User: I want to learn what makes a small protein bind the PTS sugar transporter subunit IIB from Anaerolineae bacterium. What are the two starting sequences?

Advisor: The target belongs to a family of bacterial proteins that pass phosphate along during sugar uptake. The sequence here may be just one domain of it.

Target: MAKKKIWVACGSAVASSTMATHTLKKMCEERGLDVEIEVVAYRDIGGKPTRPDLLISLAPGIDTSTYNNLKGIPVIMGLAFITGINKDHVMNEVEKVLKNGNEV

The binder is a minibinder of 81 residues, built mainly from three helices.

Starting binder: SERDEIREKIVKALIKAGIIMYEEEGVDDIAEIMQEMEEVAMLIAKELGLDEEDAVEILKEAQEAFKKYIEKKKKKKKKKS

This is the structural model for those sequences.
């Protein structure tokens, strides 16, 4: 059975992607969500042969809508997973997106 | 206060970023770690609407705490030799 795939998209801030991934993985485990998390650089997105079920963006100024392999893929801003501020609210949105993808 | 709680959370997040780079990513260049902490601080400030002065104060506090962490690690290595 295929897991849901989450990409954590980063620019140059390596530590931010590591922190976000640690928090996201922990919160997914706590909620019983079976996910596969991959850190991707924005510059590499267009060259990837695959697509995620959800993109977590760590750069609020970058427009991901122009990537062909992200058409129809939901995007959630993930700085809450770095700061801990509003992380439960953002995680509710993540869970909703992952579950709604199964219902369509 | 609410402002103090948010500030404390951001300081803690920045310190964690520095420690992760040092311990988990294996970055030995402290100046590089300090630069990454600054980049993360600016991203957070933009997201939360913090003014530049508050962001600088938060960054300085986190960097000082990280330097103290590094100093402790070096003292333990010095005693071993």

User: How does the starting design sit on the target?

Advisor: The model can't say with any certainty. It doesn't settle on one placement, so no contact can be trusted yet. Structures and shifts in binding alike are computed here, not measured, and whether any of these designs really binds is unknown. The starting design is the first reference, and a replacement is carried forward only if its predicted binding beats the reference.

User: Take Glu36→Arg + Leu43→Met, both on the binder's second helix, with no readable contacts beforehand. How does binding shift, if at all?

Advisor: It shifts downward in the prediction, so the starting design stays the reference. The placement remains unsettled, so contacts can't explain the drop. Arg36 reverses a charge, while Met43 stays greasy and similar in size. The charge looks like the bigger disturbance, but the pair can't be separated.

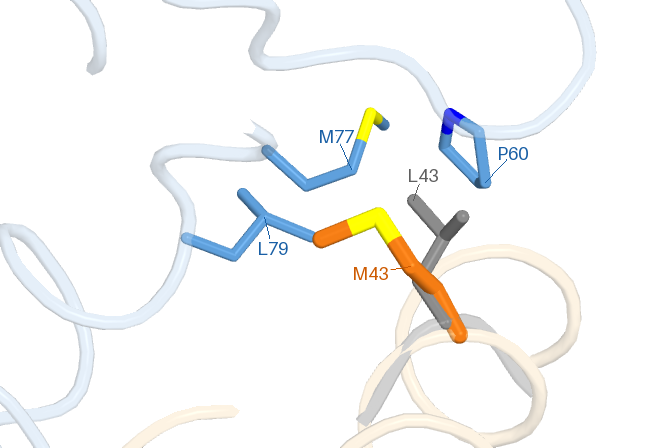
Leu43→Met on the binder, with the old side chain in gray, the new one in orange and the target's Pro60, Met77 and Leu79 in blue. The close-ups each come from a single predicted structure, whose polar contacts are dashed; the description keeps to bonds found in a majority of the models.

User: Next is Lys74→Arg on the third helix, where the lysine has no dependable contact either. Does predicted binding go down?

Advisor: No, it stays about level, and the reference doesn't change. Arg74 makes no lasting contact with the target. One positive side chain replaces another, away from the interface, so a flat result is unsurprising.

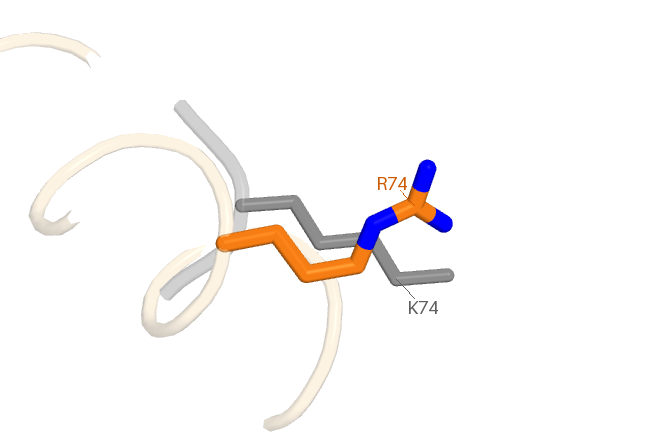
Lys74→Arg on the binder, with no target residue close enough to be drawn.

User: I only have budget for variants that improve binding. Does Ile10→Lys + Ala13→Leu, on the first helix, qualify? Neither old residue has a trustworthy contact.

Advisor: It doesn't; binding is predicted to go down, and the reference stays. The new side chains have no reliable placement. Lys10 brings a charge where there was a greasy side chain, and Leu13 adds bulk. Either could hurt, and this design doesn't say which does.

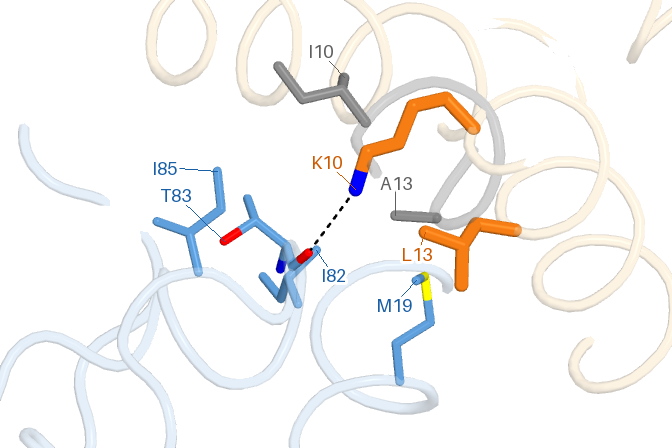
Ile10→Lys and Ala13→Leu on the binder, near the target's Met19, Ile82, Thr83 and Ile85.

User: Back to the second helix, with Glu36→Asp. Glu36 still has no contact I can rely on. What happens to binding?

Advisor: It barely shifts, if the prediction holds, and the reference is kept. Asp36 is no better placed than Glu36. It keeps the negative charge on a shorter side chain, which may be why so little changes.

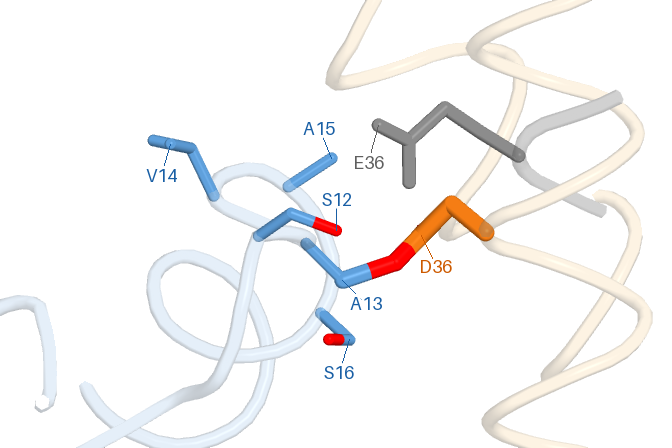
Glu36→Asp on the binder, near the target's Ser12, Ala13, Val14, Ala15 and Ser16.

User: After Ile20→Thr on the first helix, is binding going down? Ile20 has no settled contacts to lose.

Advisor: No, it is predicted to stay about where it was, and the reference stands. Thr20 is smaller and more polar, a real change in chemistry. With the placement still uncertain, the contacts don't explain why it costs nothing here.

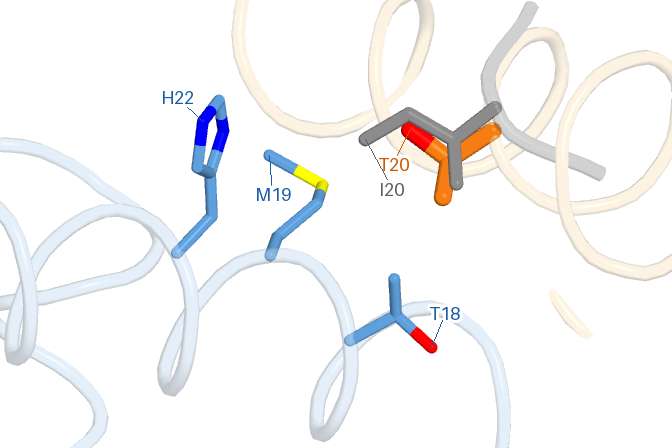
Ile20→Thr on the binder, near the target's Thr18, Met19 and His22.

User: Does Ala13→Trp, by itself, earn a place in my budget? Ala13 is again without a clear contact.

Advisor: It doesn't, because predicted binding falls. The reference remains the starting design. Trp13 has no dependable position on the target. Swapping one of the smallest side chains for the largest probably asks for more room than this spot offers.

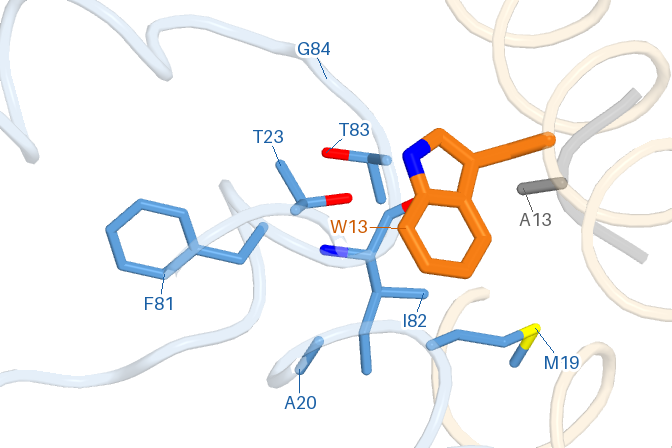
Ala13→Trp on the binder, near the target's Met19, Ala20, Thr23, Phe81, Ile82, Thr83 and Gly84.

User: What does Ile70→Phe do, on the third helix? The isoleucine has no readable contact.

Advisor: It shifts predicted binding upward, and this design becomes the reference. Phe70 itself has no lasting contact with the target. Its larger aromatic ring may help indirectly, through the binder's own packing, but that is only an inference.

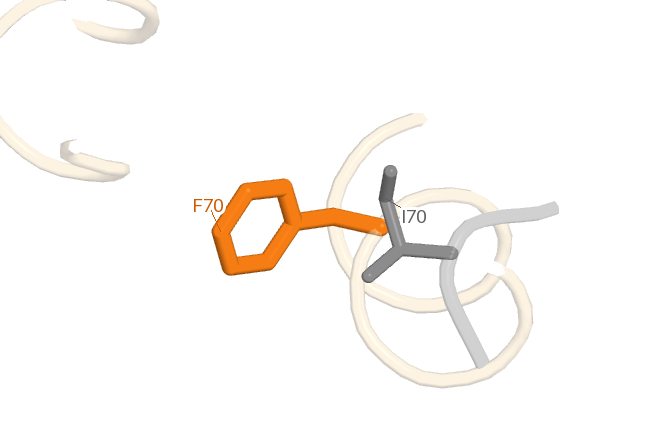
Ile70→Phe on the binder, with no target residue close enough to be drawn.

User: In this reference I can read contacts. Lys9 lightly touches the target's Thr83 and Ile85, Ile44 rests on Thr83, and Glu47 lies against Leu79. With Lys9→Phe + Ile44→Val + Glu47→Asp, does binding go down?

Advisor: Yes, and by a large margin in the prediction, so the reference stays. The model loses its clear placement, and none of the three new residues has a contact to trust. Val44 and Asp47 are both shorter than what they replace and may reach the target less well, but the three changes can't be told apart.

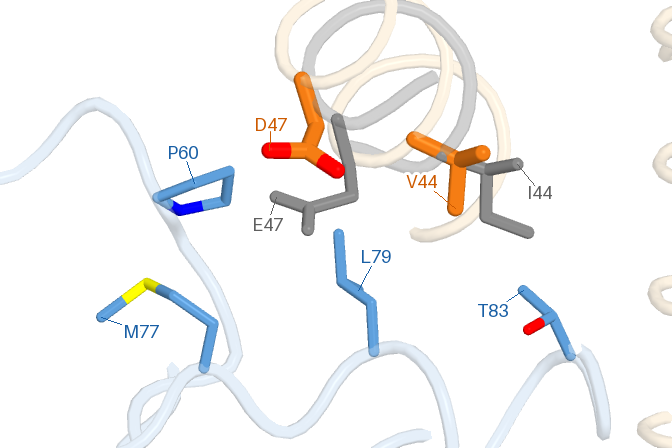
Ile44→Val and Glu47→Asp on the binder, near the target's Pro60, Met77, Leu79 and Thr83.

User: Would Ala13→Leu + Glu24→Gln + Ile44→Val qualify? Ala13 sits on the target's Ile82, Glu24 brushes Thr18 and His22, and Ile44 rests on Thr83.

Advisor: It doesn't; predicted binding drops a long way, and the reference holds. The placement becomes unclear again, taking all three contacts with it. Extra bulk at 13, a lost charge at 24 and a smaller side chain at 44 are all possible causes.

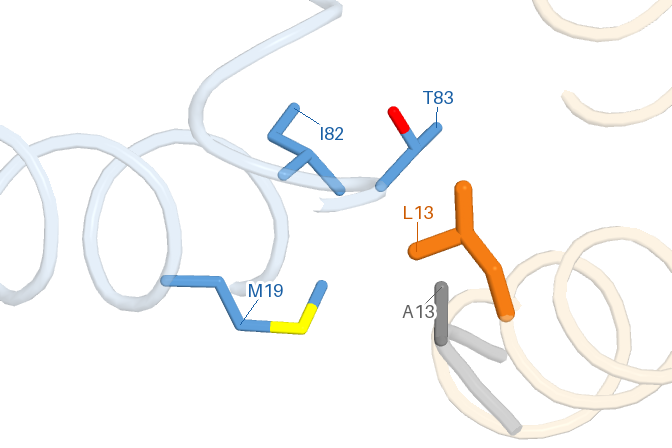
Ala13→Leu on the binder, near the target's Met19, Ile82 and Thr83.

User: Leu48, on the second helix, only grazes the target's Ile85. How does Leu48→Tyr shift binding?

Advisor: Upward, according to the prediction, and it becomes the new reference. Tyr48 lies against the target's Thr83 and Ile85 and hydrogen-bonds to Thr83. Tyrosine suits this mixed patch, probably because its ring can cover greasy Ile85 while its hydroxyl satisfies a polar neighbor.

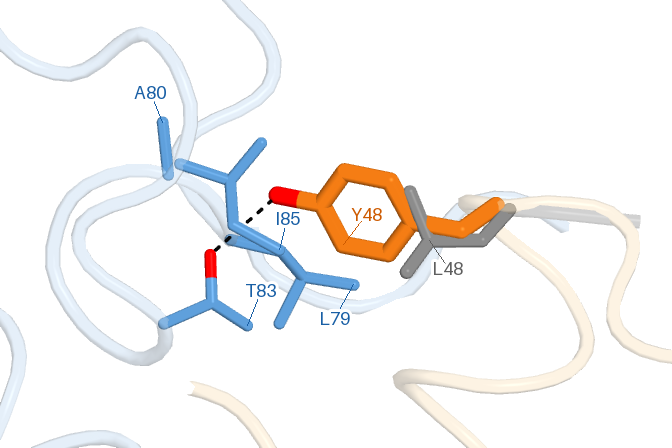
Leu48→Tyr on the binder, near the target's Leu79, Ala80, Thr83 and Ile85.

User: Now Lys9→Gln + Ile20→Ser + Glu47→Met. Lys9 lies along the target's Ile85, Ile20 covers Thr18 and Met19, and Glu47 touches Pro60 and Leu79. Is binding weaker afterwards?

Advisor: Yes, much weaker by prediction, and the reference is unchanged. No clear placement survives. Ser20 is small and polar where isoleucine covered part of the target's Met19, a plausible loss, but the other two changes may share the blame.

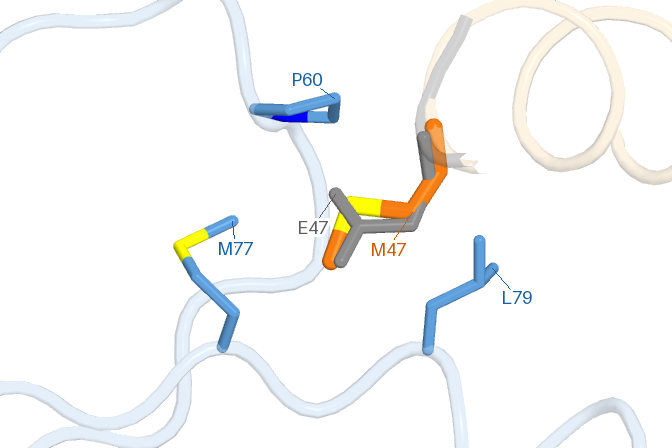
Glu47→Met on the binder, near the target's Pro60, Met77 and Leu79.

User: Does Glu25→Asp + Lys46→Glu qualify? Glu25 sits against the target's Val14, and Lys46 against Pro60.

Advisor: It doesn't; binding is predicted to fall sharply, and the reference stays. Asp25 hydrogen-bonds to the target's Thr18, and Glu46 still touches Pro60. Elsewhere, the binder's Ile10 loses Ile85 and its Leu43 loses Leu79. The reversed charge at 46 may matter, though the pair leaves that open. A new hydrogen bond clearly doesn't guarantee a gain.

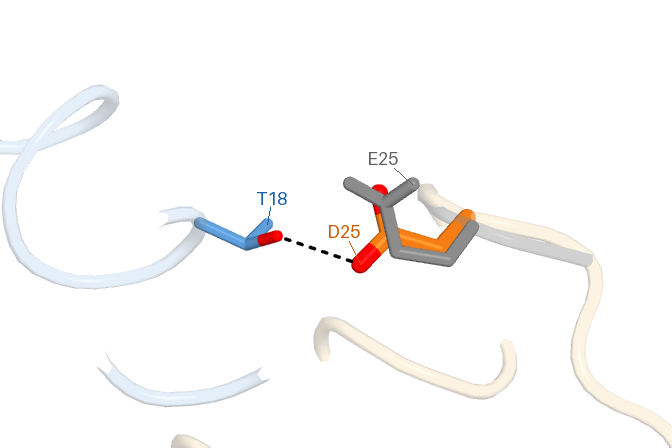
Glu25→Asp on the binder, near the target's Thr18.

User: What about Leu43→Asn alone? Leu43 currently rests on the target's Leu79.

Advisor: Predicted binding hardly moves, so the reference is kept. Asn43 lies against Pro60 instead. Tyr48 gains hydrogen bonds to the target's backbone at Ala80 and Ile85, and Glu47 reaches Met77, but the binder's Met21 and Glu36 both let go of Ala15. These gains and losses may roughly cancel.

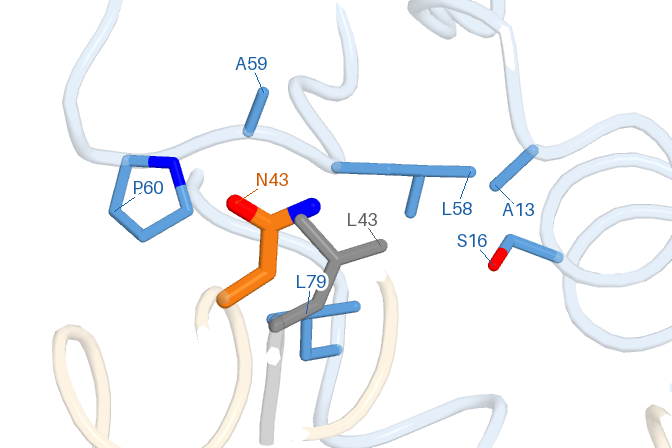
Leu43→Asn on the binder, near the target's Ala13, Ser16, Leu58, Ala59, Pro60 and Leu79.

User: Ile44→Val has only come up in combinations. On its own, with Ile44 resting on the target's Thr83, does it send binding down?

Advisor: Yes, it goes down in the prediction, and the reference remains. Val44 still touches Thr83, but the binder's Leu43 loses Leu79 and its Lys46 loses Pro60. Valine is one carbon smaller, so it may fill this spot less well.

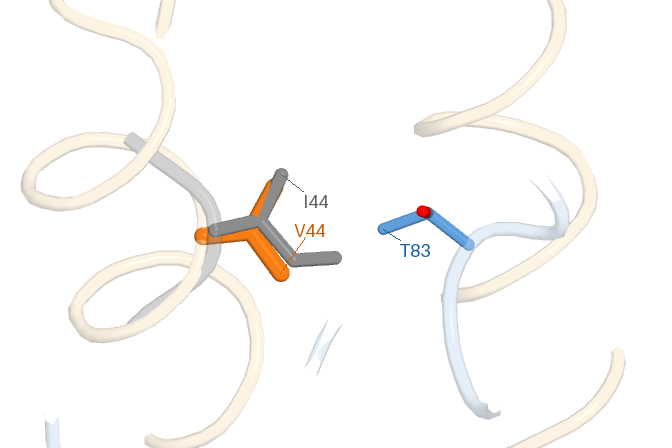
Ile44→Val on the binder, near the target's Thr83.

User: Should I pay for Ala17→Leu + Glu47→Tyr? Ala17 only grazes the target's Ala15 and Met19, while Glu47 touches Pro60 and Leu79.

Advisor: It qualifies; predicted binding goes up, and this is the new reference. Leu17 now covers the target's Ala15, Ser16 and Met19, and Tyr47 lies on Met77 and Leu79. Glu36 gives up hydrogen bonds to the backbone of Val14 and Ala15. Larger, greasier side chains seem to suit these largely nonpolar surfaces, but the pair shares the credit.

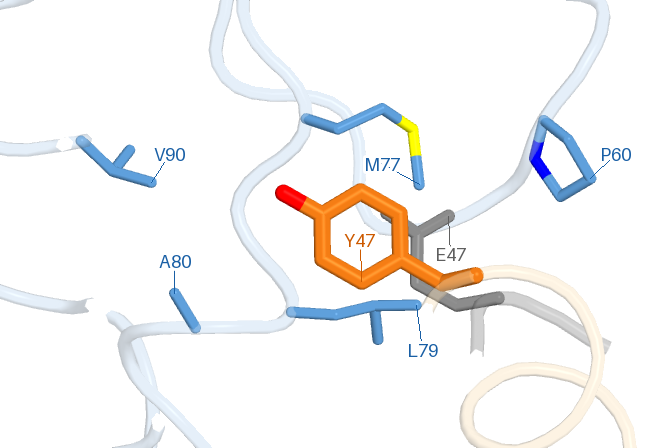
Glu47→Tyr on the binder, near the target's Pro60, Met77, Leu79, Ala80 and Val90.

User: How does Met21→Ala + Leu43→Asn + Val56→Lys change things? Met21 barely meets the target's Ala15, Leu43 sits on Pro60, and Val56 has no lasting contact.

Advisor: Predicted binding shifts upward, and the reference moves to this design. Ala21 still grazes Ala15, Asn43 touches Ala59 and Pro60, and Lys56 stays clear of the target. Glu25 gains a hydrogen bond to Thr18, and Lys46 meets Pro60. Asn43 was flat alone in an earlier reference, so the gain may depend on its partners or on the changed background. The contacts don't settle it.

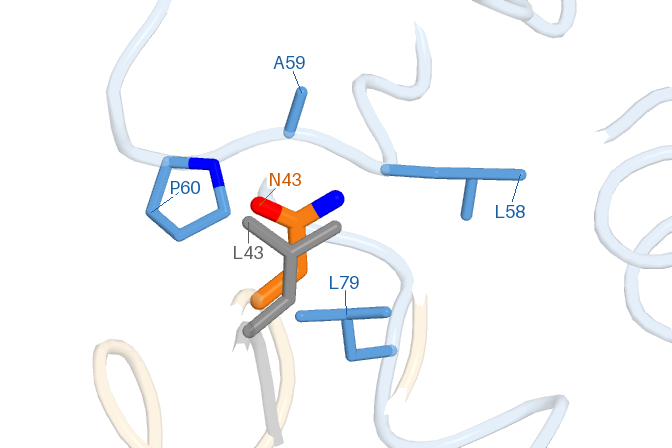
Leu43→Asn on the binder, near the target's Leu58, Ala59, Pro60 and Leu79.

User: And Ala13→Ile + Ile20→Asn? Ala13 sits on the target's Ile82, and Ile20 covers Ala15, Thr18 and Met19. Does binding drop?

Advisor: Yes, it is predicted to drop a long way, so the reference stays. Ile13 touches both Ile82 and Thr83, but Asn20 only skims Ala15 and Met19. Glu36 gains contacts around Ala15 and Ser16, while Ile6 and Ile10 both come off Ile85. Polar Asn20 probably covers the greasy patch poorly, and the bulk at 13 may add to the harm.

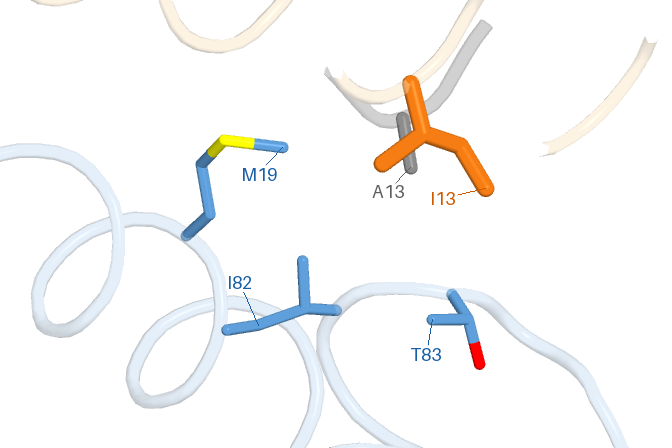
Ala13→Ile on the binder, near the target's Met19, Ile82 and Thr83.

User: Which design comes out on top, then?

Advisor: The one with Ala17→Leu, Met21→Ala, Leu43→Asn, Glu47→Tyr, Leu48→Tyr, Val56→Lys and Ile70→Phe. Its predicted binding is far better than the starting design's, and the model now places it with confidence.

Final binder: SERDEIREKIVKALIKLGIIAYEEEGVDDIAEIMQEMEEVAMNIAKYYGLDEEDAKEILKEAQEAFKKYFEKKKKKKKKKS

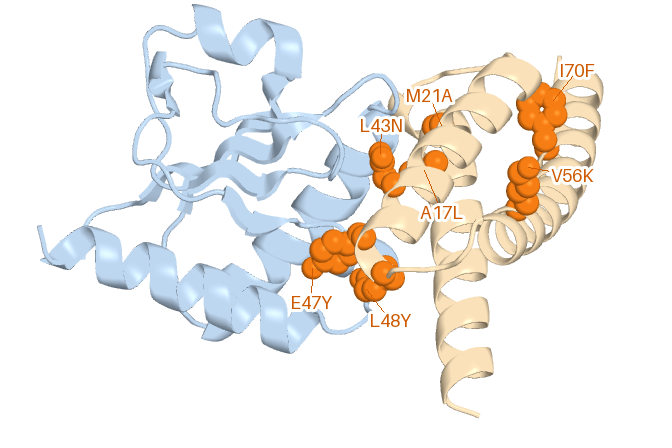
The whole final complex, with the target in pale blue, the binder in pale orange and the side chains that differ from the start as orange spheres.

User: So what does this target want from a binder?

Advisor: The predictions favor two helices that share the work. On the first, Ile6, Lys9 and Ile10 gather on the target's Ile85, so greasy side chains belong at 6 and 10. Lys9 was replaced only in losing combinations, so its own value is unproven. Ala13 meets Ile82 and is best left small: Trp alone lowers predicted binding, and Leu and Ile appear only in losing combinations. Leu17 and Ile20 cover the surface around Ala15 and Met19. Greasy side chains look right there, although Thr20 was neutral in the unsettled starting design.

On the second helix, Ile44 should keep its full size against Thr83. Tyr48 is the clearest contact lesson: an aromatic ring with a hydroxyl suits Thr83 and Ile85. Tyr47 on Met77 and Leu79 looks favorable, but it arrived with Leu17. Asn43 is tolerated beside Ala59 and Pro60, and Lys46 is best kept near Pro60, with some doubt because Glu46 was tried only alongside Asp25. At 36, a negative charge seems the safer choice.

Away from the interface, Phe70 helps without touching the target, so the binder's own build matters too. The predictions advise against crowding position 13, trimming Ile44, or trusting one new hydrogen bond to make up for contacts lost elsewhere.